# Reshaping a minibinder against a blue copper domain protein

The target was a blue (type 1) copper domain-containing protein from Actinomycetes, possibly a single domain of the full protein.

Target sequence: MTGDVVAIKNFAFSPATLKVTTGTTVTWTNQDTDAHTVTSAGSDGPLHSPALATHATYSYRFTKPGTYAYLCSIHPFMTAKVEVTR

Starting binder, a helical design of 91 residues: SSERVRRLVKELIKGIEEFGKKFPEFMALMAPTVSSVLKMARKLVSPETSPEEKEEVREDMIKAFEFLKANAKEGKAELQRMIDLAEAMGD

This is the structural model for those sequences.
């Protein structure tokens, strides 16, 4: 499986825009002392992490093309997206 | 300069405190975002934070203030002044 990593650090997702192809597993790692979530911006989106403590991870495998906007539900100004193409 | 940024951060923190006295219910509602702004401000004056990281933190702090401003019924002018202070830190 191919994989890409998003760091959660300083109340931000890095990179804020991640571009991957279908079949890619993306892993989020919380590097902040504050808890964060990876939560789809829309009600029908697939991203629904629990609260991630420091060094906790969340992974999702993207199988369908599209733009997947998400945020931290604790700190909703923290926004990002994954762009999936094939 | 470093001293200039420290002065602007102090002014920004004072502004948050004065805003909180004026609008305590809004501050309580937005406590996680306000807490994150204060932590980001601390990073901007820390010698352990690289110049590249400081610029990223500054931009993220502006996003947090824009979020607060978008959700505020009152005090948008005060929040805009805080945005202006954060923008000035990049000059």
């Amino acid at each position: 499986m191919t994989g890409d990593v998003v760091a959660i650090k300083n109340f931000a997702f890095s990179p804020a825009t991640l571009k991957v192809t279908t079949g890619t597993t993306v892993t989020w790692t919380n590097q902040d002392t504050d808890a964060h979530t990876v939560t789809s911006a829309g009600s029908d989106g697939p991203l629904h992490s629990p609260a991630l403590a420091t060094h906790a991870t969340y992974s999702y495998r993207f199988t369908k093309p599209g733009t997947y906007a998400y945020l931290c539900s604790i700190h909703p100004f923290m926004t990002a997206k994954v762009e999936v193409t094939r | 300069s470093s001293e200039r940024v420290r002065r602007l951060v102090k002014e920004l923190i004072k502004g948050i405190e004065e805003f909180g006295k004026k609008f305590p219910e809004f501050m309580a509602l937005m406590a996680p975002t306000v807490s994150s702004v204060l932590k980001m401000a601390r990073k901007l004056v820390s010698p352990e934070t690289s110049p590249e990281e400081k610029e990223e933190v500054r931009e993220d702090m502006i996003k947090a203030f824009e979020f607060l401003k978008a959700n505020a019924k009152e005090g948008k002018a005060e929040l805009q002044r805080m945005i202006d202070l954060a923008e000035a830190m990049g000059d």

The site on the target comprised loop residues N10, F11, D34, I74, H75, P76 and F77, together with strand residues K9, A12 and T79. All structures and outcomes here came from computation, not from measurement. In each round, a script applied swaps to the best binder so far, called the incumbent.

## Round 1: E53->G, V57->A, F67->A

Three side chains on binder helix 3 were shortened or removed. Their original contacts were unknown, because the starting design could not be placed reliably on the target. Predicted affinity fell, and the swaps were dropped. The variant's placement was uncertain too, so contacts offered no explanation.

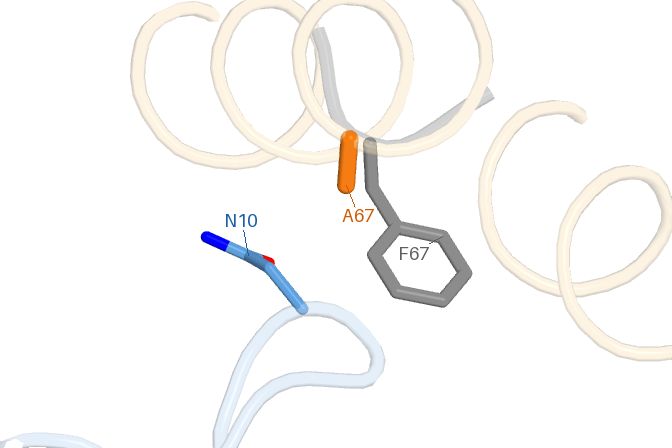
F67->A near target N10, with the old binder overlaid on the new pose; close-ups show old side chains in gray, new ones in orange and target residues in blue. The close-ups each come from a single predicted structure, whose polar contacts are dashed; the text counts only contacts that most of the models share.

## Round 2: P32->N, K63->T

A proline on binder helix 2 became an amide, and a lysine on helix 3 became threonine; neither had a known partner. The pair was predicted to impair binding, and the starting design stayed. Again no dependable binding mode emerged to show why.

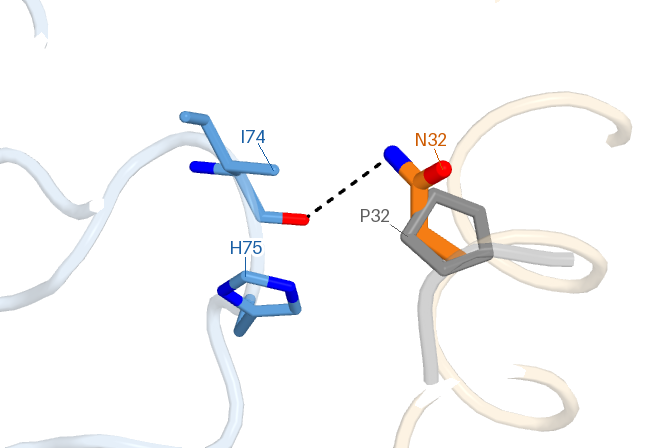
P32->N beside target I74 and H75.

## Round 3: G15->A, S36->A

Alanine replaced a glycine on helix 1 and a serine on helix 2, both without assignable contacts. Predicted affinity rose sharply, and this variant became the incumbent.

The binder now had a well-defined placement, with A36 against target F11 and F77, while A15 made no lasting contact. A methyl group plausibly suited those aromatic rings better than a hydroxyl, which is costly to strip of water. Alanine also favors helices more than glycine does, so either swap could have contributed.

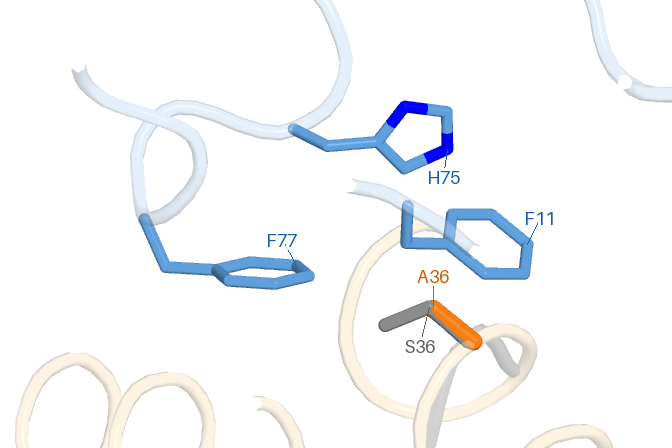
S36->A with target F11, H75 and F77.

## Round 4: A36->Y, V57->I

Both swaps added bulk, where A36 had touched target F11 and F77 and V57 had touched target N10. Predicted binding was greatly reduced, and neither was kept. The complex lost its defined arrangement, perhaps because tyrosine could not fit where a methyl group had sat.

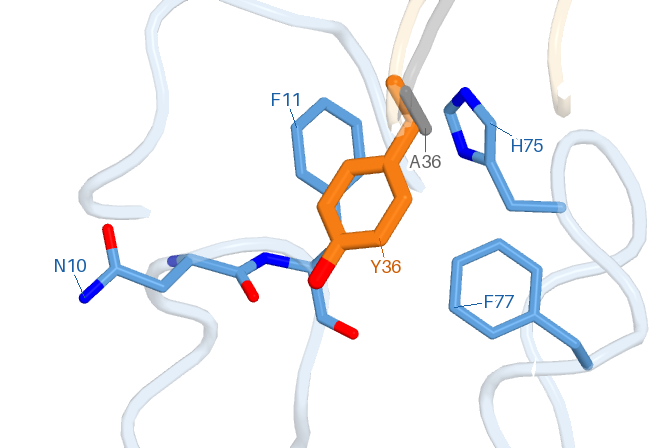
A36->Y near target N10, F11, H75 and F77, with the variant overlaid on the earlier pose.

## Round 5: P32->R, T33->F

Large side chains replaced two neighbors on helix 2: P32, which lay against target I74, and T33, which met target F77. Predicted affinity fell steeply, leaving the incumbent in place. The variant could not be positioned reliably; crowding against the target loop was one possible cause.

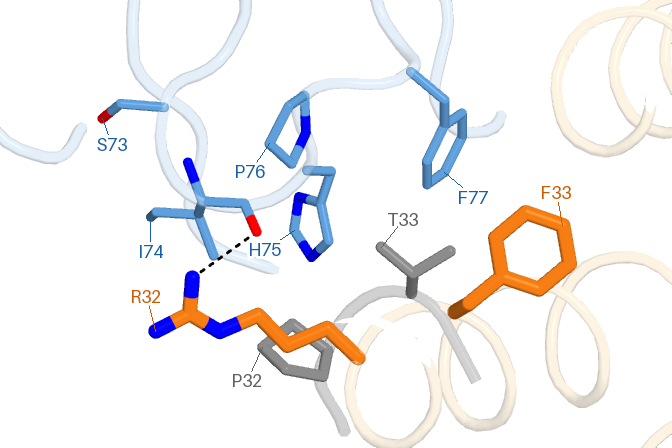
P32->R and T33->F along the target stretch from S73 to F77.

## Round 6: A36->V, K39->L, A64->I, F67->V

All four binder positions bordered the target's aromatic rings. A36 touched target F11 and F77, A64 touched target F77, and F67 covered target P76 and F77. K39 lay along target F11 and formed a salt bridge with target D34.

The set was predicted to impair binding severely and was discarded. No trustworthy placement remained. The new residues were all hydrophobic, but they probably had unsuitable shapes, and leucine could not replace lysine's charge.

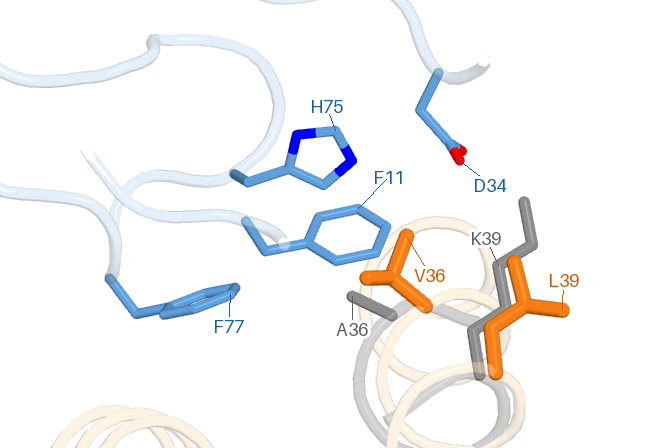
A36->V and K39->L near target F11, D34, H75 and F77, with the variant overlaid on the earlier pose.

## Round 7: A28->K, P32->N, D60->N

Binder A28 had no regular partner, P32 rested on target I74, and D60 on helix 3 only grazed target N10, A12 and F77. Predicted binding was improved, and all three swaps were carried forward.

N32 still touched target I74 and added a hydrogen bond to its backbone, while N60 bonded to the backbone of target N10. K28 stayed out of the interface. Elsewhere, binder L29 reached target P76, K43 stopped packing against target N10, and K63 lost a hydrogen bond to target T79.

The amides likely helped because they can donate hydrogen bonds to exposed loop backbone, which proline and charged aspartate cannot. P32->N had also appeared in the losing pair of round 2, so any benefit seemed to depend on context.

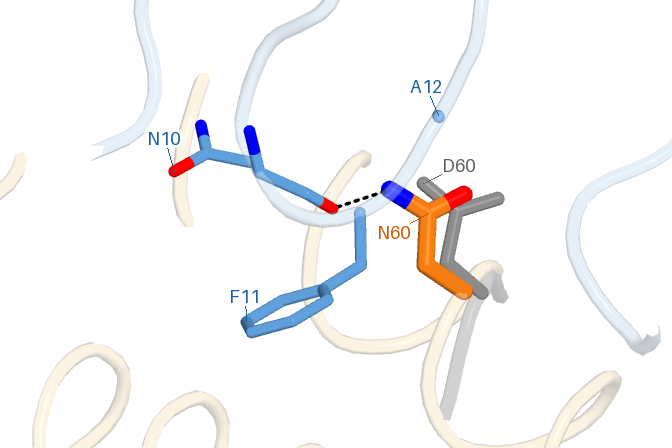
D60->N beside target N10, F11 and A12.

## Round 8: K28->A, N32->V, A36->S, A64->V

K28 lay outside the interface, N32 bonded to the backbone of target I74, and both alanines touched target F77, with A36 also meeting target F11. Predicted affinity fell, so the incumbent stood.

V32 merely brushed target I74 and H75. S36 and V64 kept their aromatic partners, but binder L29 left target P76 and M40 left target F77. The missing hydrogen bond and a looser fit may both have mattered.

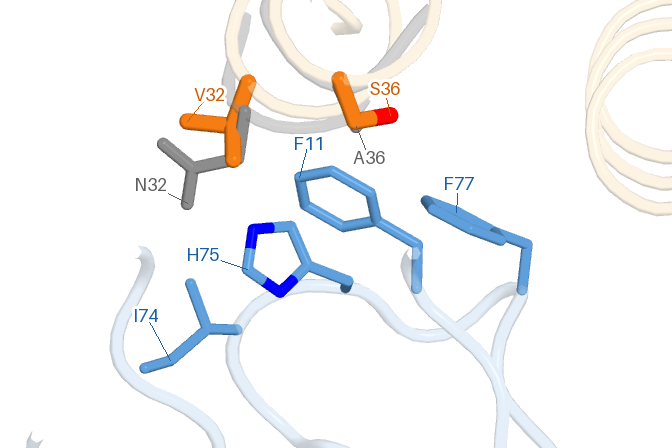
A36->S and N32->V with target F11, I74, H75 and F77.

## Round 9: K39->H, M40->W, N60->Q

Before these swaps, K39 paired with target D34 and touched target F11, M40 spanned target F11 and F77, and N60 bonded to the backbone of target N10. A large fall in predicted affinity ruled the variant out.

Yet new hydrogen bonds appeared: H39 to target N10, W40 to that residue's backbone, and Q60 to the backbone of target F11. Binder S35 and K63 also bonded to target D34 and T79, respectively. These apparently could not offset losing the salt bridge, the contact of A36 with target F77, and the bond from K43 to target N10.

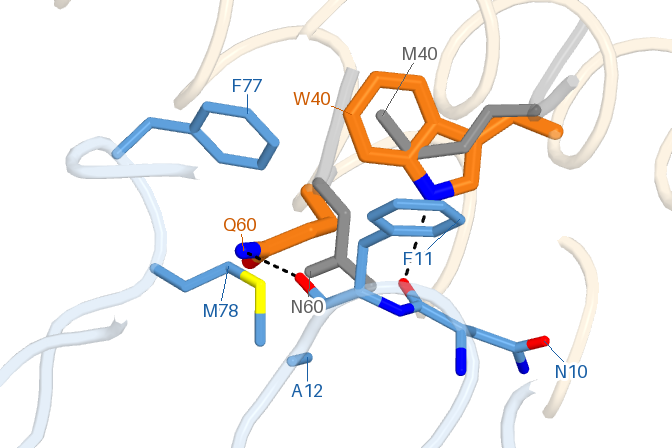
N60->Q and M40->W among target N10, F11, A12 and F77.

## Round 10: N60->M, A64->I

Larger nonpolar residues replaced N60, the partner of the target N10 backbone, and A64, which faced target F77. Predicted binding was much reduced, and the swaps were set aside.

M60 lay against target A12 and F77 without the hydrogen bond. I64 still touched target F77, but binder A36 and M40 no longer did, suggesting that bulk on helix 3 had eased the ring away from helix 2.

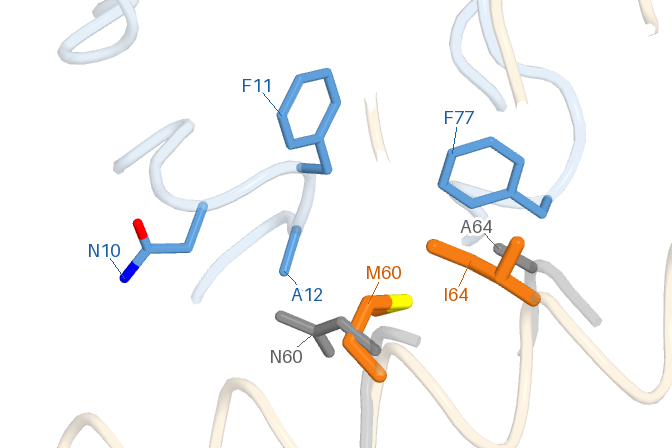
N60->M and A64->I with target N10, F11, A12 and F77.

## Round 11: I16->L, N32->I, T33->S, A64->I

I16 on helix 1 had no stable target contact, N32 held the backbone of target I74, and T33 and A64 touched target F77. Together the swaps were predicted to impair binding, and none was retained.

I32 moved onto target H75, with no side-chain donor for a hydrogen bond. S33 and I64 still met target F77, but binder M40 lost that ring and L29 lost target P76. As in round 8, a nonpolar residue at 32 and extra bulk at 64 were plausible causes.

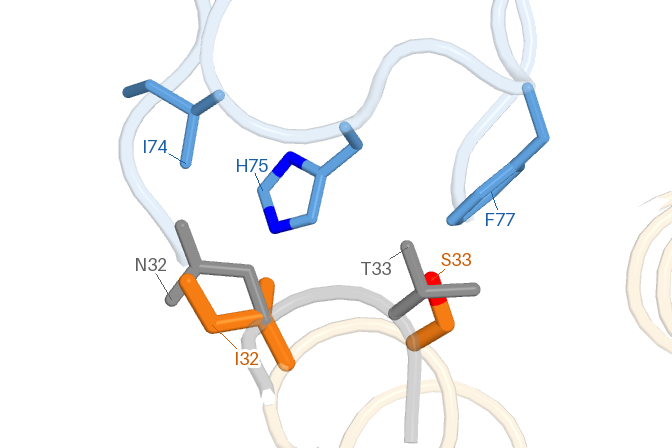
N32->I and T33->S beside target I74, H75 and F77.

## Round 12: K10->A, T49->I

Binder K10 sat on helix 1 and T49 in a loop, neither in sustained contact with the target. Predicted binding was essentially unchanged, and the incumbent was kept. The replacements also stayed clear of the target, which probably explained their tolerance.

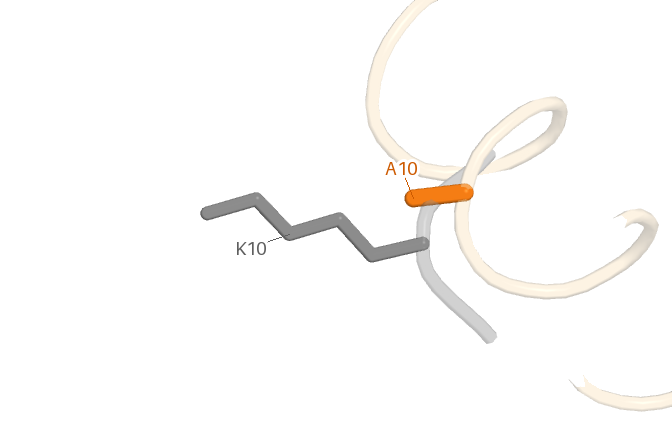
K10->A on the binder, with no target residue near enough to draw.

## Round 13: E53->Q, N60->H, A64->E, F67->Y

Along helix 3, E53 and N60 hydrogen-bonded to target N10, A64 touched target F77, and F67 lay over target P76 and F77. Predicted affinity dropped sharply, and the variant was rejected. Its binding mode was unresolved. A carboxylate beside an aromatic face could have been costly, though the swaps were not tested separately.

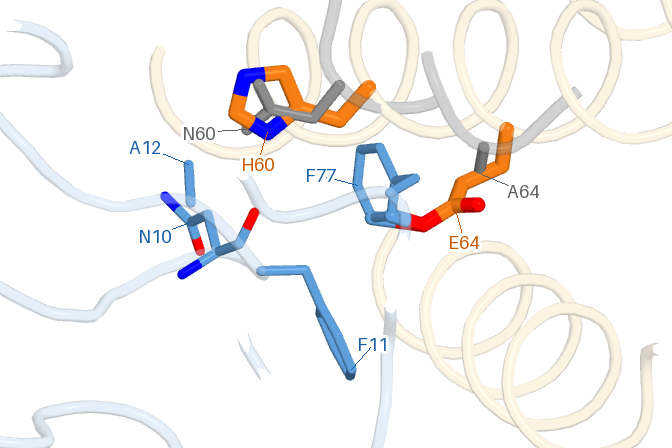
N60->H and A64->E near target N10, F11, A12 and F77.

## Round 14: L29->M, N32->I, K43->Q

On helix 2, L29 touched target P76, N32 bonded to the backbone of target I74, and K43 bonded to target N10. These swaps were predicted to impair binding greatly and were not adopted.

M29 and Q43 preserved their predecessors' contacts, and binder E53 gained a salt bridge with target K9. I32, however, only skimmed target I74 and H75, making the lost backbone bond the leading suspect.

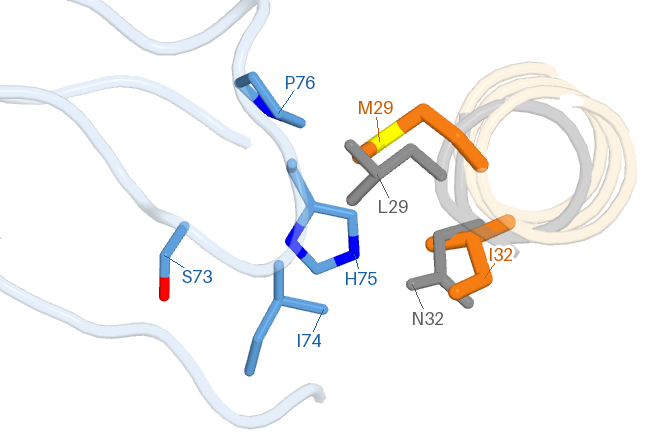
L29->M and N32->I along the target stretch from S73 to P76.

## Round 15: F23->Y, V37->I, S46->D, E59->G

Binder F23 and S46 lay in loops, V37 on helix 2 and E59 on helix 3; none touched the target consistently. Predicted affinity rose by a wide margin, and all four swaps entered the incumbent.

The new residues made no lasting target contacts either. Binder K63 now hydrogen-bonded to both the backbone and side chain of target T79, while L29 left target P76. A shift in helix packing may have repositioned K63, but the contacts did not reveal which swap mattered or fully explain so large a gain.

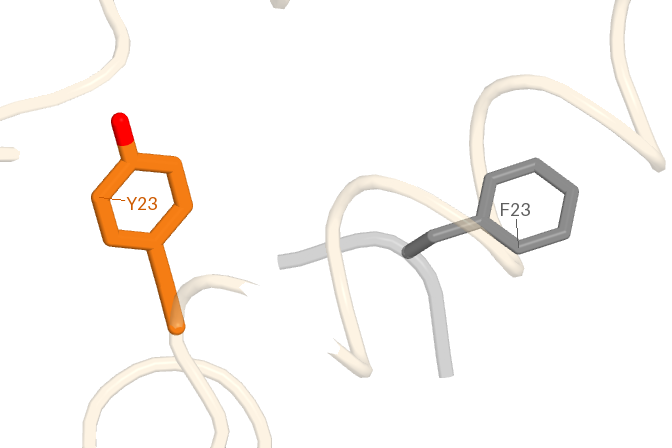
F23->Y, with the old binder overlaid on the new pose and no target residue near enough to draw.

## Round 16: M40->A, E56->Q, K63->G, F67->L

M40 had covered target F11 and F77, K63 had bonded to target T79, and F67 had met target P76 and F77; E56 had no regular partner. Predicted binding was heavily reduced, so the incumbent remained. No clear placement survived, probably because shrinking three interface side chains removed both nonpolar surface and hydrogen bonds.

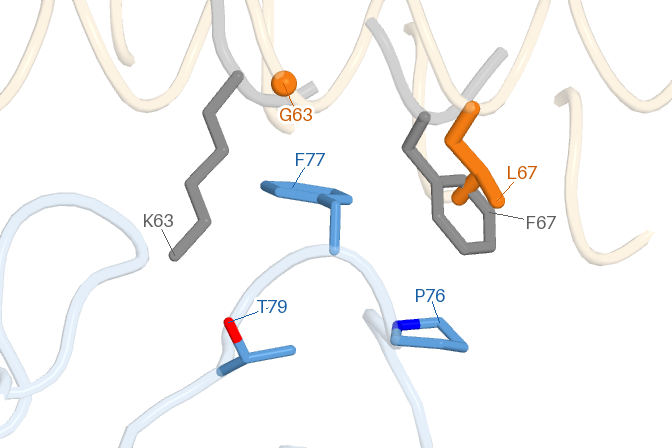
F67->L and K63->G with target P76, F77 and T79.

## Round 17: K39->H, M40->L, A64->S, F67->L

K39 supplied the salt bridge to target D34 and, like M40, touched target F11. M40, A64 and F67 surrounded target F77, with F67 also reaching target P76. The result was a steep fall in predicted affinity, and the swaps were dropped.

H39 kept only target F11, L40 traded target F77 for N10, and S64 and L67 touched only target F77. Binder K43 and K63 lost their hydrogen bonds. Histidine, shorter than lysine and mostly neutral, again failed to pair with target D34, which likely contributed.

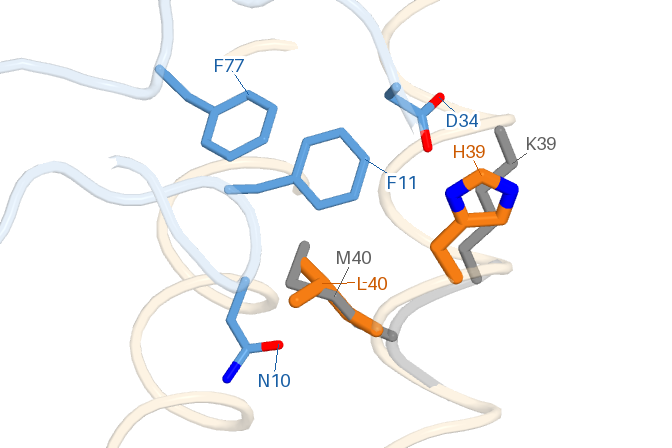
K39->H and M40->L among target N10, F11, D34 and F77.

## Round 18: K39->E, E53->K, A64->T, F67->Y

Charges were reversed at K39, the partner of target D34, and E53, the partner of target N10. Hydroxyl-bearing residues replaced A64 and F67, both against target F77. Predicted binding was far weaker, and the incumbent held. The variant had no reliable placement; repulsion between binder E39 and target D34 was one reasonable explanation.

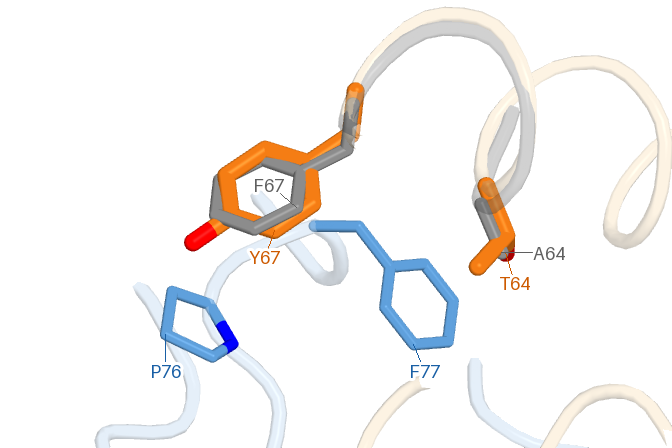
F67->Y and A64->T near target P76 and F77, with the variant overlaid on the earlier pose.

## Round 19: N32->P, A36->S, I37->L, A64->V

N32 bonded to the backbone of target I74, A36 touched target F11 and F77, A64 touched target F77, and I37 lay outside the interface. The combination was predicted to impair binding strongly and was discarded.

P32 made only glancing contact with target I74 and H75. S36 and V64 kept their partners, but binder M40 lost target F77 and K63 lost its bonds to target T79. This echoed round 8, again suggesting a lost backbone anchor and disturbed packing.

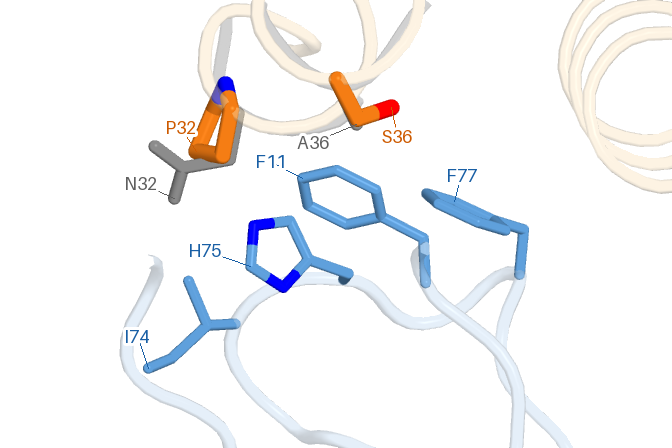
A36->S and N32->P with target F11, I74, H75 and F77.

## The final design

The round 15 design was the best overall, with a confidently modelled interface and much higher predicted affinity than the start. It carried G15->A, F23->Y, A28->K, P32->N, S36->A, V37->I, S46->D, E59->G and D60->N.

Final sequence: SSERVRRLVKELIKAIEEFGKKYPEFMKLMANTVSAILKMARKLVDPETSPEEKEEVRGNMIKAFEFLKANAKEGKAELQRMIDLAEAMGD

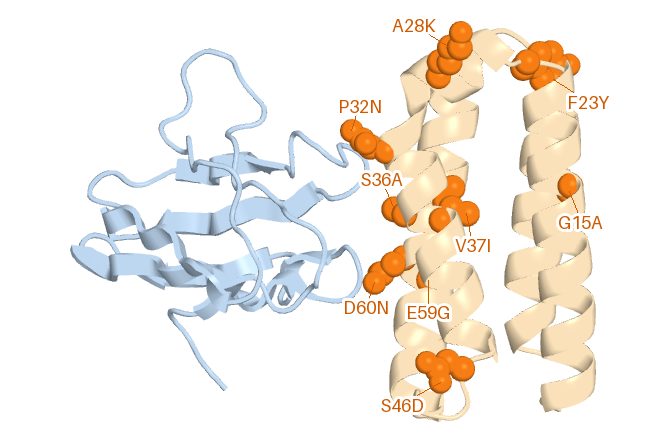
The final complex, with the target in pale blue, the binder in pale orange and side chains that differ from the start as orange spheres.

## What this target wants from a binder

The predictions favored a close fit of binder helices 2 and 3 around target F11 and F77: small alanines at 36 and 64, threonine at 33, flexible methionine at 40, and phenylalanine at 67, which also covered target P76.

Around that core, they favored specific polar partners. Asparagines at 32 and 60 bonded to the backbones of target I74 and N10, and lysines at 39 and 63 engaged target D34 and T79. Binder K43 and E53 hydrogen-bonded to target N10, with V57 packed beside it.

Predicted binding suffered in variants that enlarged 36 or 64, removed the positive charge at 39, replaced M40 or F67, or gave up either asparagine, even when new contacts appeared. Swaps outside the interface could still raise predicted affinity greatly. Because swaps always came in groups, each single-position preference remained an inference.